The target was a STAS domain-containing protein from Desulfobacterales.

Target sequence: MRINRDNNTLFLIPDTNLVASQIEQLRDFFLEALTGHPDVSTVILQVDGIDTVDSLGVNLIIGIYRQVTSESKLFKITGAGNKFLKVAAFFHFSALFSISGEEKSR

Starting minibinder sequence: SPFFFFAKILFSNDPKKRKILREIAKELEKVKTKEDILEFAKKFWEEHQKELEELYGKKVAKEFIEQLVKNELKLIALREN

Predicted starting complex, target first:
Amino acid sequence: MRINRDNNTLFLIPDTNLVASQIEQLRDFFLEALTGHPDVSTVILQVDGIDTVDSLGVNLIIGIYRQVTSESKLFKITGAGNKFLKVAAFFHFSALFSISGEEKSR
Amino acid sequence: SPFFFFAKILFSNDPKKRKILREIAKELEKVKTKEDILEFAKKFWEEHQKELEELYGKKVAKEFIEQLVKNELKLIALREN
């Protein structure tokens, strides 16, 4: 799992699917990253290569969105593949935050 | 709200809440089919209802289980496509 920062934008880059078996590790990673960068204005979750999200993964995404917006910050998802976009459509993520697809090349 | 409940489960350092999260995660790893999630919901509620109600209140505990089942059924359908 990685973070990157560019000016006032924090990038969260998980390296696992957003699923129950990883949920505590992902939660800890996201909270540590948000706490370590209190002065960013935008948080981007980069989901490149992440295909699988279960019910706890959906709740993790919503929980991060709620945490970020409670700090008056903008939340976005980038790098979503086709399977991820289907999940996003079913749960209406675009009504809550910006979500965009993968670039053509890595 | 359901979103506040989910944040309290996932982002809490309370040992009881983290234990419940681990039990949910353990059982969800086994779920593959519609029948699996329905059996999970019945057994998990029977085994943990009082604990969930003590931690979160009766209404929120029931809404959590119902929403988890609904979400998992949708996600199983998506994986089969």

All structures and binding outcomes here were computed by a structure prediction model, and none was measured experimentally.

## Mutant 1: E29A

E29A, in helix 1 of the binder, was predicted to stabilize the complex greatly relative to the starting design. The glutamate had rested against target S21, whereas alanine met both A20 and S21. Binder A25 lost target A20, but in the binder's N-terminal loop, F4, F6 and A7 gained target F91, L56 and N59, respectively. A small, uncharged side chain may have let the binder seat more closely. This mutant became the template for further mutations.

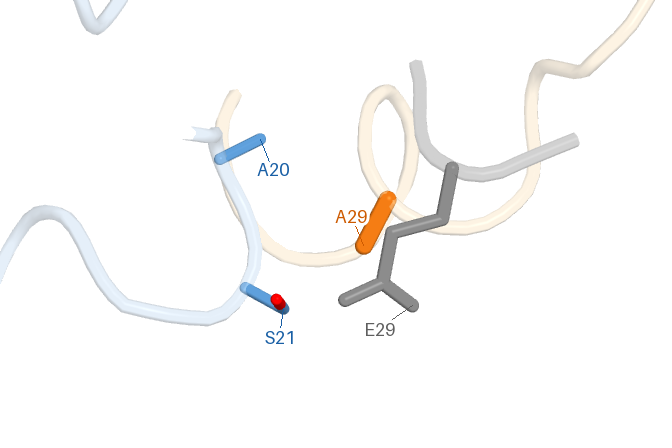
E29A beside target A20 and S21, with the old side chain in gray, the new one in orange and target residues in blue. The close-ups each come from a single predicted structure, whose polar contacts are dashed; the text counts only contacts that most of the models share.

## Mutant 2: F4I/F6T/R18Y

Together, F4I/F6T/R18Y were predicted to destabilize the complex, and the template was kept. In the binder loop, F4 had covered hydrophobic target residues V58, I62 and F91, while isoleucine lay against target R66 instead. Binder T6 retained target N59 but not L56. In helix 1, R18Y exchanged salt bridges to target E24 and D28 for a hydrogen bond to E24. Either reduced nonpolar packing or lost charge pairing could have been responsible.

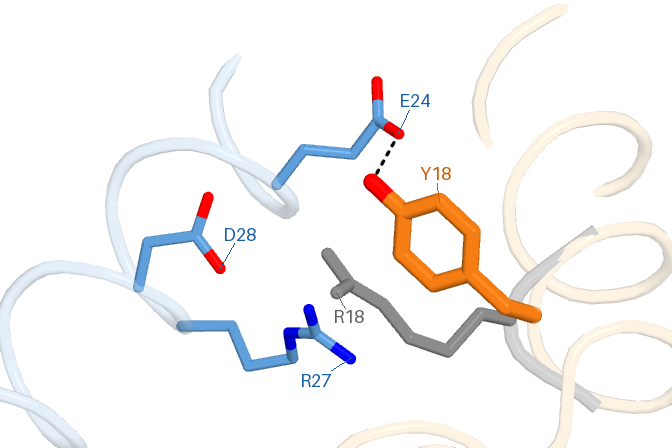
R18Y with target E24, R27 and D28.

## Mutant 3: L75N

A large destabilization of the complex was predicted for L75N, in binder helix 3. Leucine had nestled among target D54, S55, V58, V87 and F91. Asparagine kept only D54 from that set and added a hydrogen bond to the backbone of target V53, which binder R79 stopped bonding to. A polar amide apparently could not replace the hydrophobic contacts, so L75 stayed.

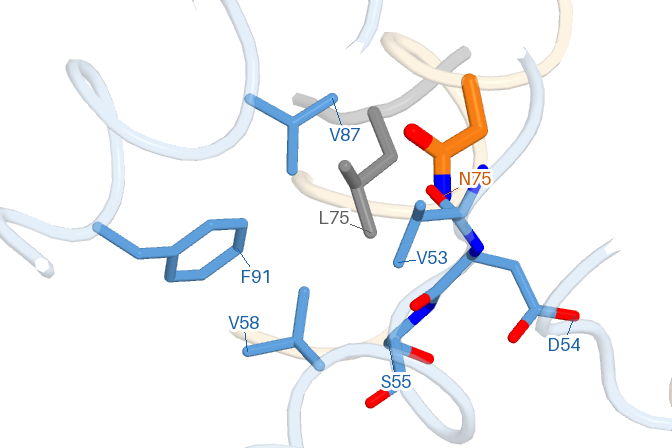
L75N among target V53, D54, S55, V58, V87 and F91.

## Mutant 4: S12T/A25F

S12T/A25F was predicted to destabilize the complex and was dropped. Binder loop position 12 kept its backbone hydrogen bond to target R27. In helix 1, phenylalanine pressed against target I23 and L56, which alanine had only grazed, but binder I24 lost target L56 and binder N71 lost target F91. The ring may have displaced existing packing, although its effect was not separated from that of S12T.

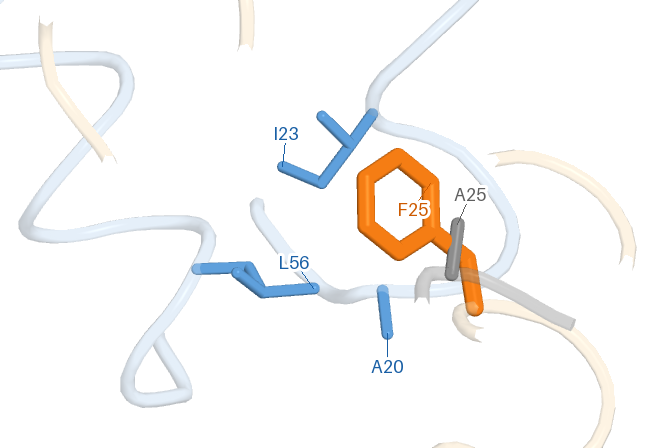
A25F near target A20, I23 and L56.

## Mutant 5: K74G

The prediction for K74G, in helix 3, was a less stable complex. Lysine had lain against the ring of target F90, which glycine scarcely reached, and neighboring binder L75 lost target V58. The lysine's aliphatic stem probably supplied useful packing, and glycine may also have loosened the helix. The template kept K74.

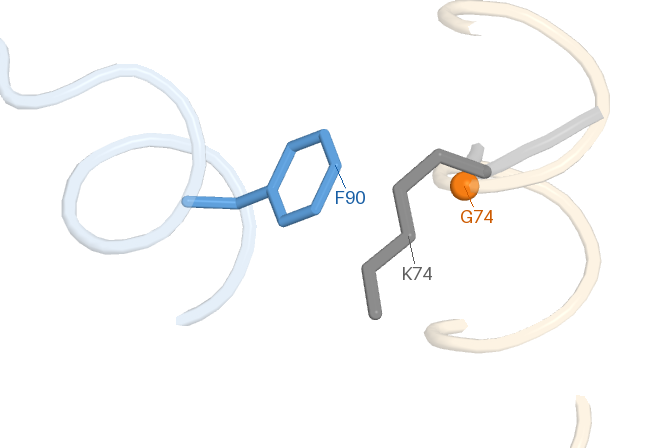
K74G next to target F90.

## Mutant 6: F5P/F6L/L10F

The loop mutations F5P/F6L/L10F were predicted to stabilize the complex, and all three entered the template. Binder F10 kept the leucine's contact with target L60 and backbone hydrogen bond to R27, and also spread across I23, R27 and N59. Binder L6 preserved contact with target L56 and N59 and added a backbone hydrogen bond to N59. Position 5 remained marginal to the interface. Broader coverage by F10 or a loop stiffened by proline could have helped, but no mutation was tested alone.

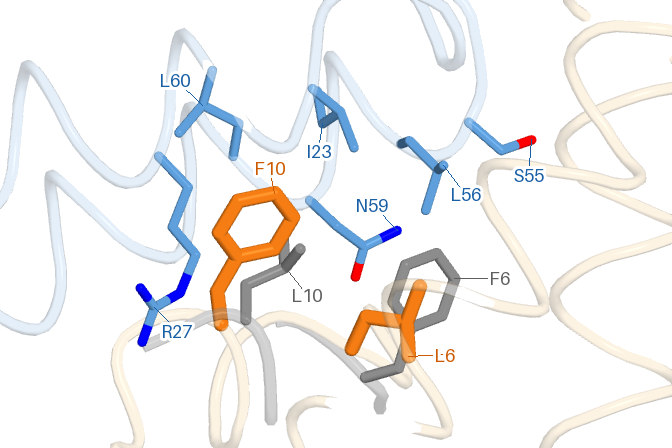
L10F and F6L with target I23, R27, S55, L56, N59 and L60.

## Mutant 7: P2F/F11D/I24L

P2F/F11D/I24L was predicted to destabilize the complex severely and was not carried forward. Binder loop residue F11 had occupied a largely nonpolar site formed by target R27, L31, L60, G63 and I64, whereas aspartate made no lasting contact. Binder position 2 kept target H92 but lost F91, and L24 in helix 1 still met target L56. Emptying the F11 site seemed the likeliest cause, though the other mutations may have contributed.

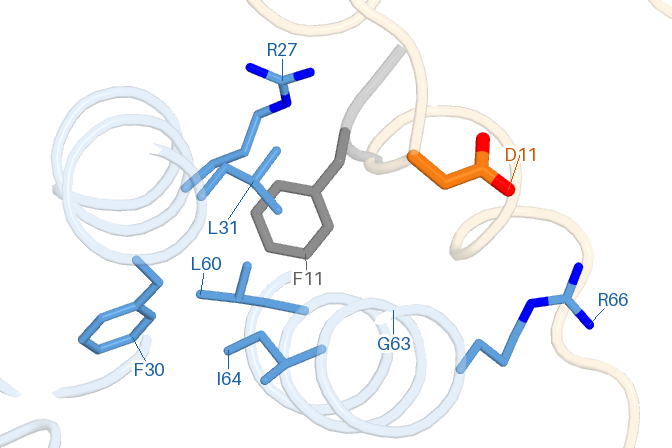
F11D with target R27, F30, L31, L60, G63, I64 and R66.

## Mutant 8: F10W

Enlarging the loop's aromatic ring with F10W destabilized the predicted complex. Tryptophan retained the phenylalanine's partners, reached target L56 and hydrogen-bonded to the backbone of target N59. Elsewhere in the loop, however, binder P2 and F4 both lost target F91, and F4 also lost V58. The bulkier indole may have made its gains by shifting the rest of the loop. F10 was retained.

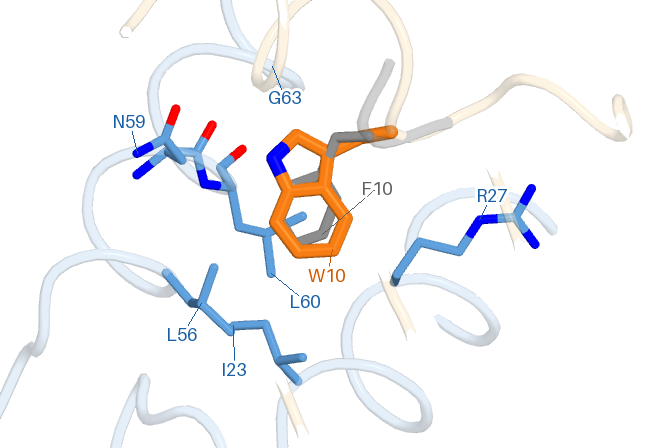
F10W among target I23, R27, L56, N59, L60 and G63.

## Mutant 9: V60G/F64L

V60G/F64L, in binder helix 3, was predicted to stabilize the complex and became the template. Neither position touched the target consistently before or after mutation. Binder P2 lost target F91 and binder L6 lost target L56, so the contacts did not explain the gain. An effect on the binder's own fold was possible.

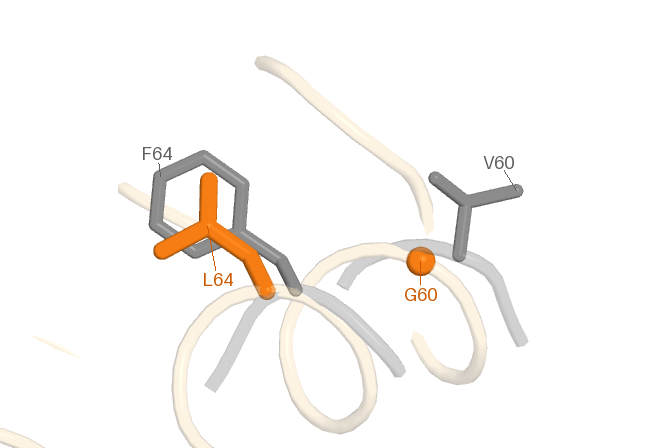
V60G and F64L, with no target residue close enough to be drawn.

## Mutant 10: K8D/L75M

With K8D/L75M, the complex was predicted to be strongly destabilized, and the template stood. Binder loop residue K8 had leaned on target R66, but aspartate formed no steady contact despite its complementary charge. In helix 3, methionine kept target D54, S55 and F91 while losing V58 and V87. Binder F4 also came away from target V58 and F91. Together with L75N, this suggested that position 75 needed leucine's shape as well as its hydrophobicity, although K8D confounded the comparison.

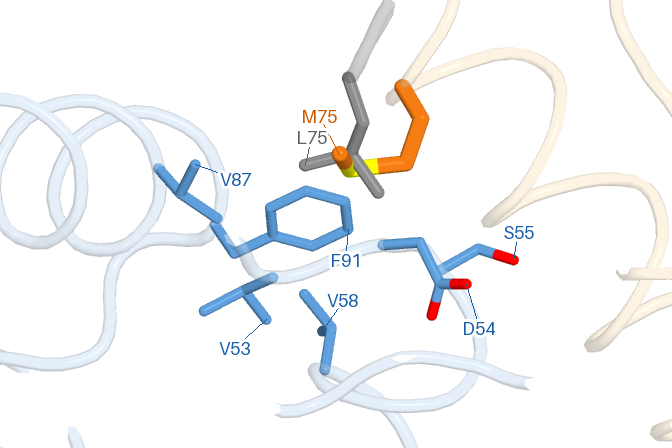
L75M among target V53, D54, S55, V58, V87 and F91.

## Mutant 11: P5V/L6S

The loop pair P5V/L6S was predicted to destabilize the complex greatly. Valine lost the proline's faint contact with target N59. Serine hydrogen-bonded to N59, but without the leucine's packing or backbone bond. Binder F4 lost target V58 and F91 as binder F3 gained V58 and I62, suggesting a less favorable loop arrangement. Neither mutation was kept.

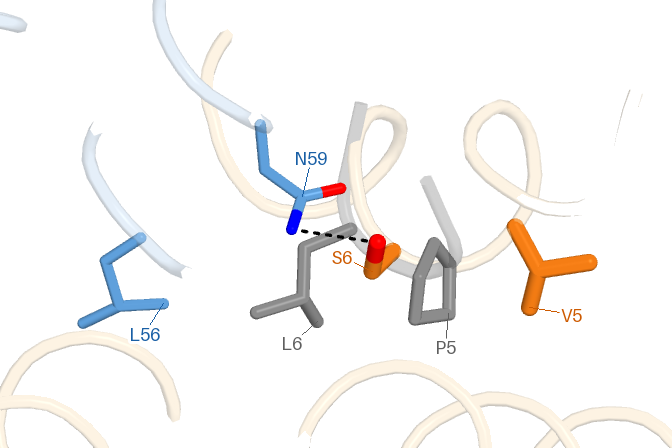
L6S and P5V near target L56 and N59.

## Mutant 12: E72P/R79G

In helix 3, E72P/R79G produced a large predicted destabilization of the complex and was discarded. Binder E72 had hydrogen-bonded to the side chain and backbone of target S55, which proline merely rested against. Glycine gave up the arginine's contact with target T52 and its hydrogen bond to the V53 backbone. Both replacements also tend to disrupt helices, so lost bonds and a weakened helix were each plausible causes.

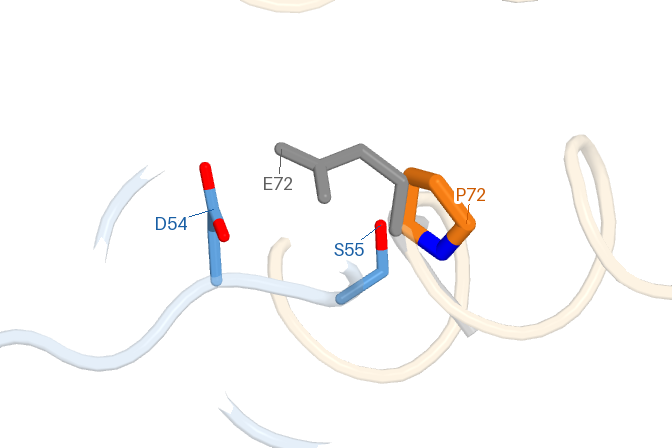
E72P beside target D54 and S55.

## Mutant 13: E72K

The charge reversal E72K was predicted to destabilize the complex sharply. Glutamate had sat near the like charge of target D54, and lysine turned that into a salt bridge. However, the hydrogen bonds to target S55 disappeared, and binder L28, L75 and R79 lost target A20, V58 and T52, respectively. As E72P had also removed the S55 bonds, these appeared to matter more than charge pairing with D54. The template retained E72.

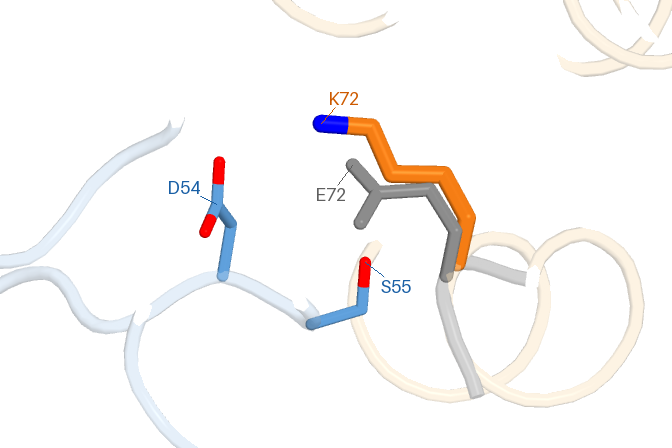
E72K beside target D54 and S55.

## Mutant 14: L21A

L21A, in helix 1, was predicted to destabilize the complex greatly. Leucine had only brushed target R27 and L56, so alanine's lack of contact explained little directly. Around it, binder S12 lost its backbone bond to target R27, binder L28 lost target A20, and the salt bridge with target E24 passed from binder R22 to R18. L21, which was kept, may have held neighboring interface residues in position.

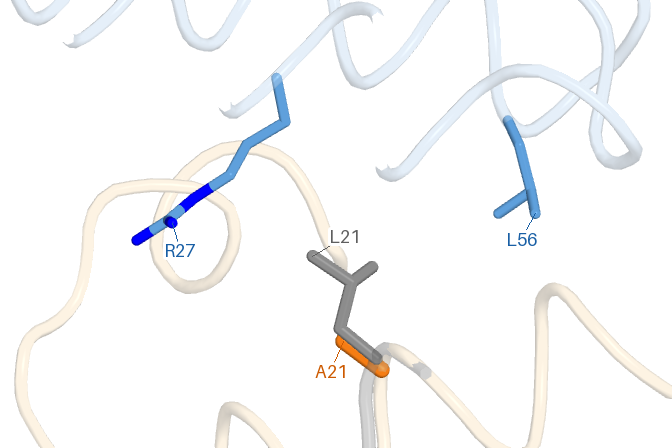
L21A near target R27 and L56.

## Mutant 15: F4D/F11Y

A heavily destabilized complex was predicted for the loop mutations F4D/F11Y, and neither was adopted. Aspartate formed a salt bridge with target R66 but abandoned the hydrophobic patch of V58, I62, F91 and F93. Tyrosine hydrogen-bonded to the backbone of target L60 and I64 while losing R27 and F30. Binder L6 and A7 also lost their backbone bonds to target N59. The new polar interactions apparently did not repay these losses, though each mutation's share remained unresolved.

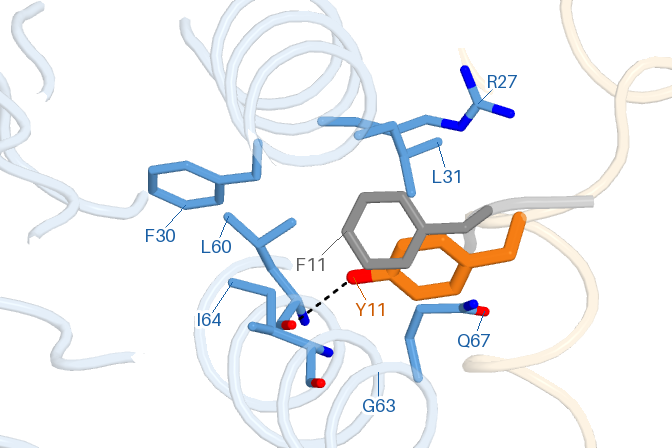
F11Y with target R27, F30, L31, L60, G63, I64 and Q67.

## Mutant 16: K8E/L68V

K8E/L68V was predicted to destabilize the complex, leaving the template unchanged. In the loop, glutamate only skimmed target R66, so neither acidic replacement of K8 had produced a salt bridge there. In helix 3, leucine had lightly touched target S55 and N59, and valine grazed S55 alone. Binder F11 also lost target R27, and binder R22 lost its salt bridge to target E24. Either mutation could have caused these shifts.

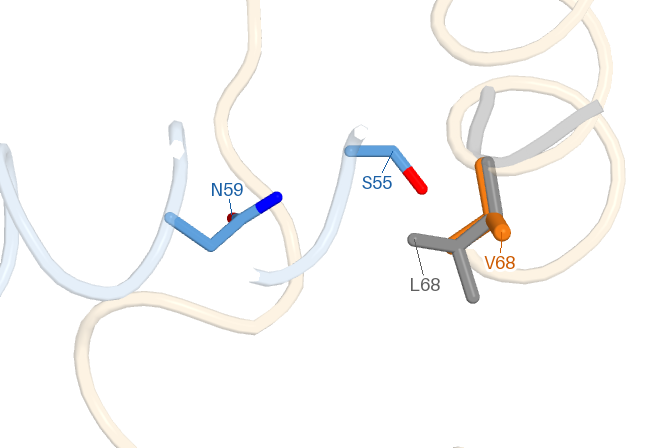
L68V near target S55 and N59.

## Final design and what the predictions favored

The best design was mutant 9, carrying F5P/F6L/L10F/E29A/V60G/F64L. Its complex was predicted to be far more stable than the starting one, and its interface was modelled with confidence.

Final sequence: SPFFPLAKIFFSNDPKKRKILREIAKELAKVKTKEDILEFAKKFWEEHQKELEELYGKKGAKELIEQLVKNELKLIALREN

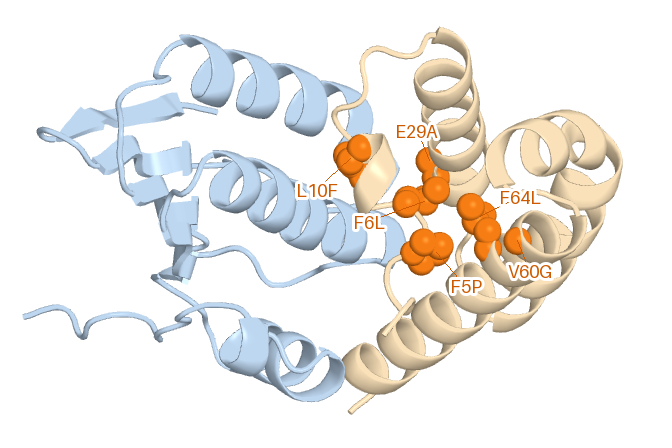
The whole final complex, with the target in pale blue, the binder in pale orange and side chains that differ from the start as orange spheres.

In the binder's N-terminal loop, the predictions favored phenylalanine at position 4 against target V58, I62, F91 and F93, at position 10 against target I23, R27, N59 and L60, and at position 11 against target R27, F30, L31, G63 and I64. The preferred loop also had P5, backbone bonds from L6 and A7 to target N59, and K8 alongside target R66. Most of this evidence came from combined mutations.

In binder helix 1, they favored a small residue at 29, facing target A20 and S21, and leucine at 21 despite its light contact. In helix 3, they favored glutamate at 72 to hydrogen-bond with target S55, a long side chain such as lysine at 74 against target F90, and leucine at 75 to reach target V58, V87 and F91.

The predictions argued against polar or charged residues at binder positions 4, 11 and 75, tryptophan at 10, and glycine or proline at the contacting positions of helix 3. Overall, they favored well-fitted hydrophobic side chains and intact bonds to target S55 and N59 over new salt bridges or hydrogen bonds made at their expense.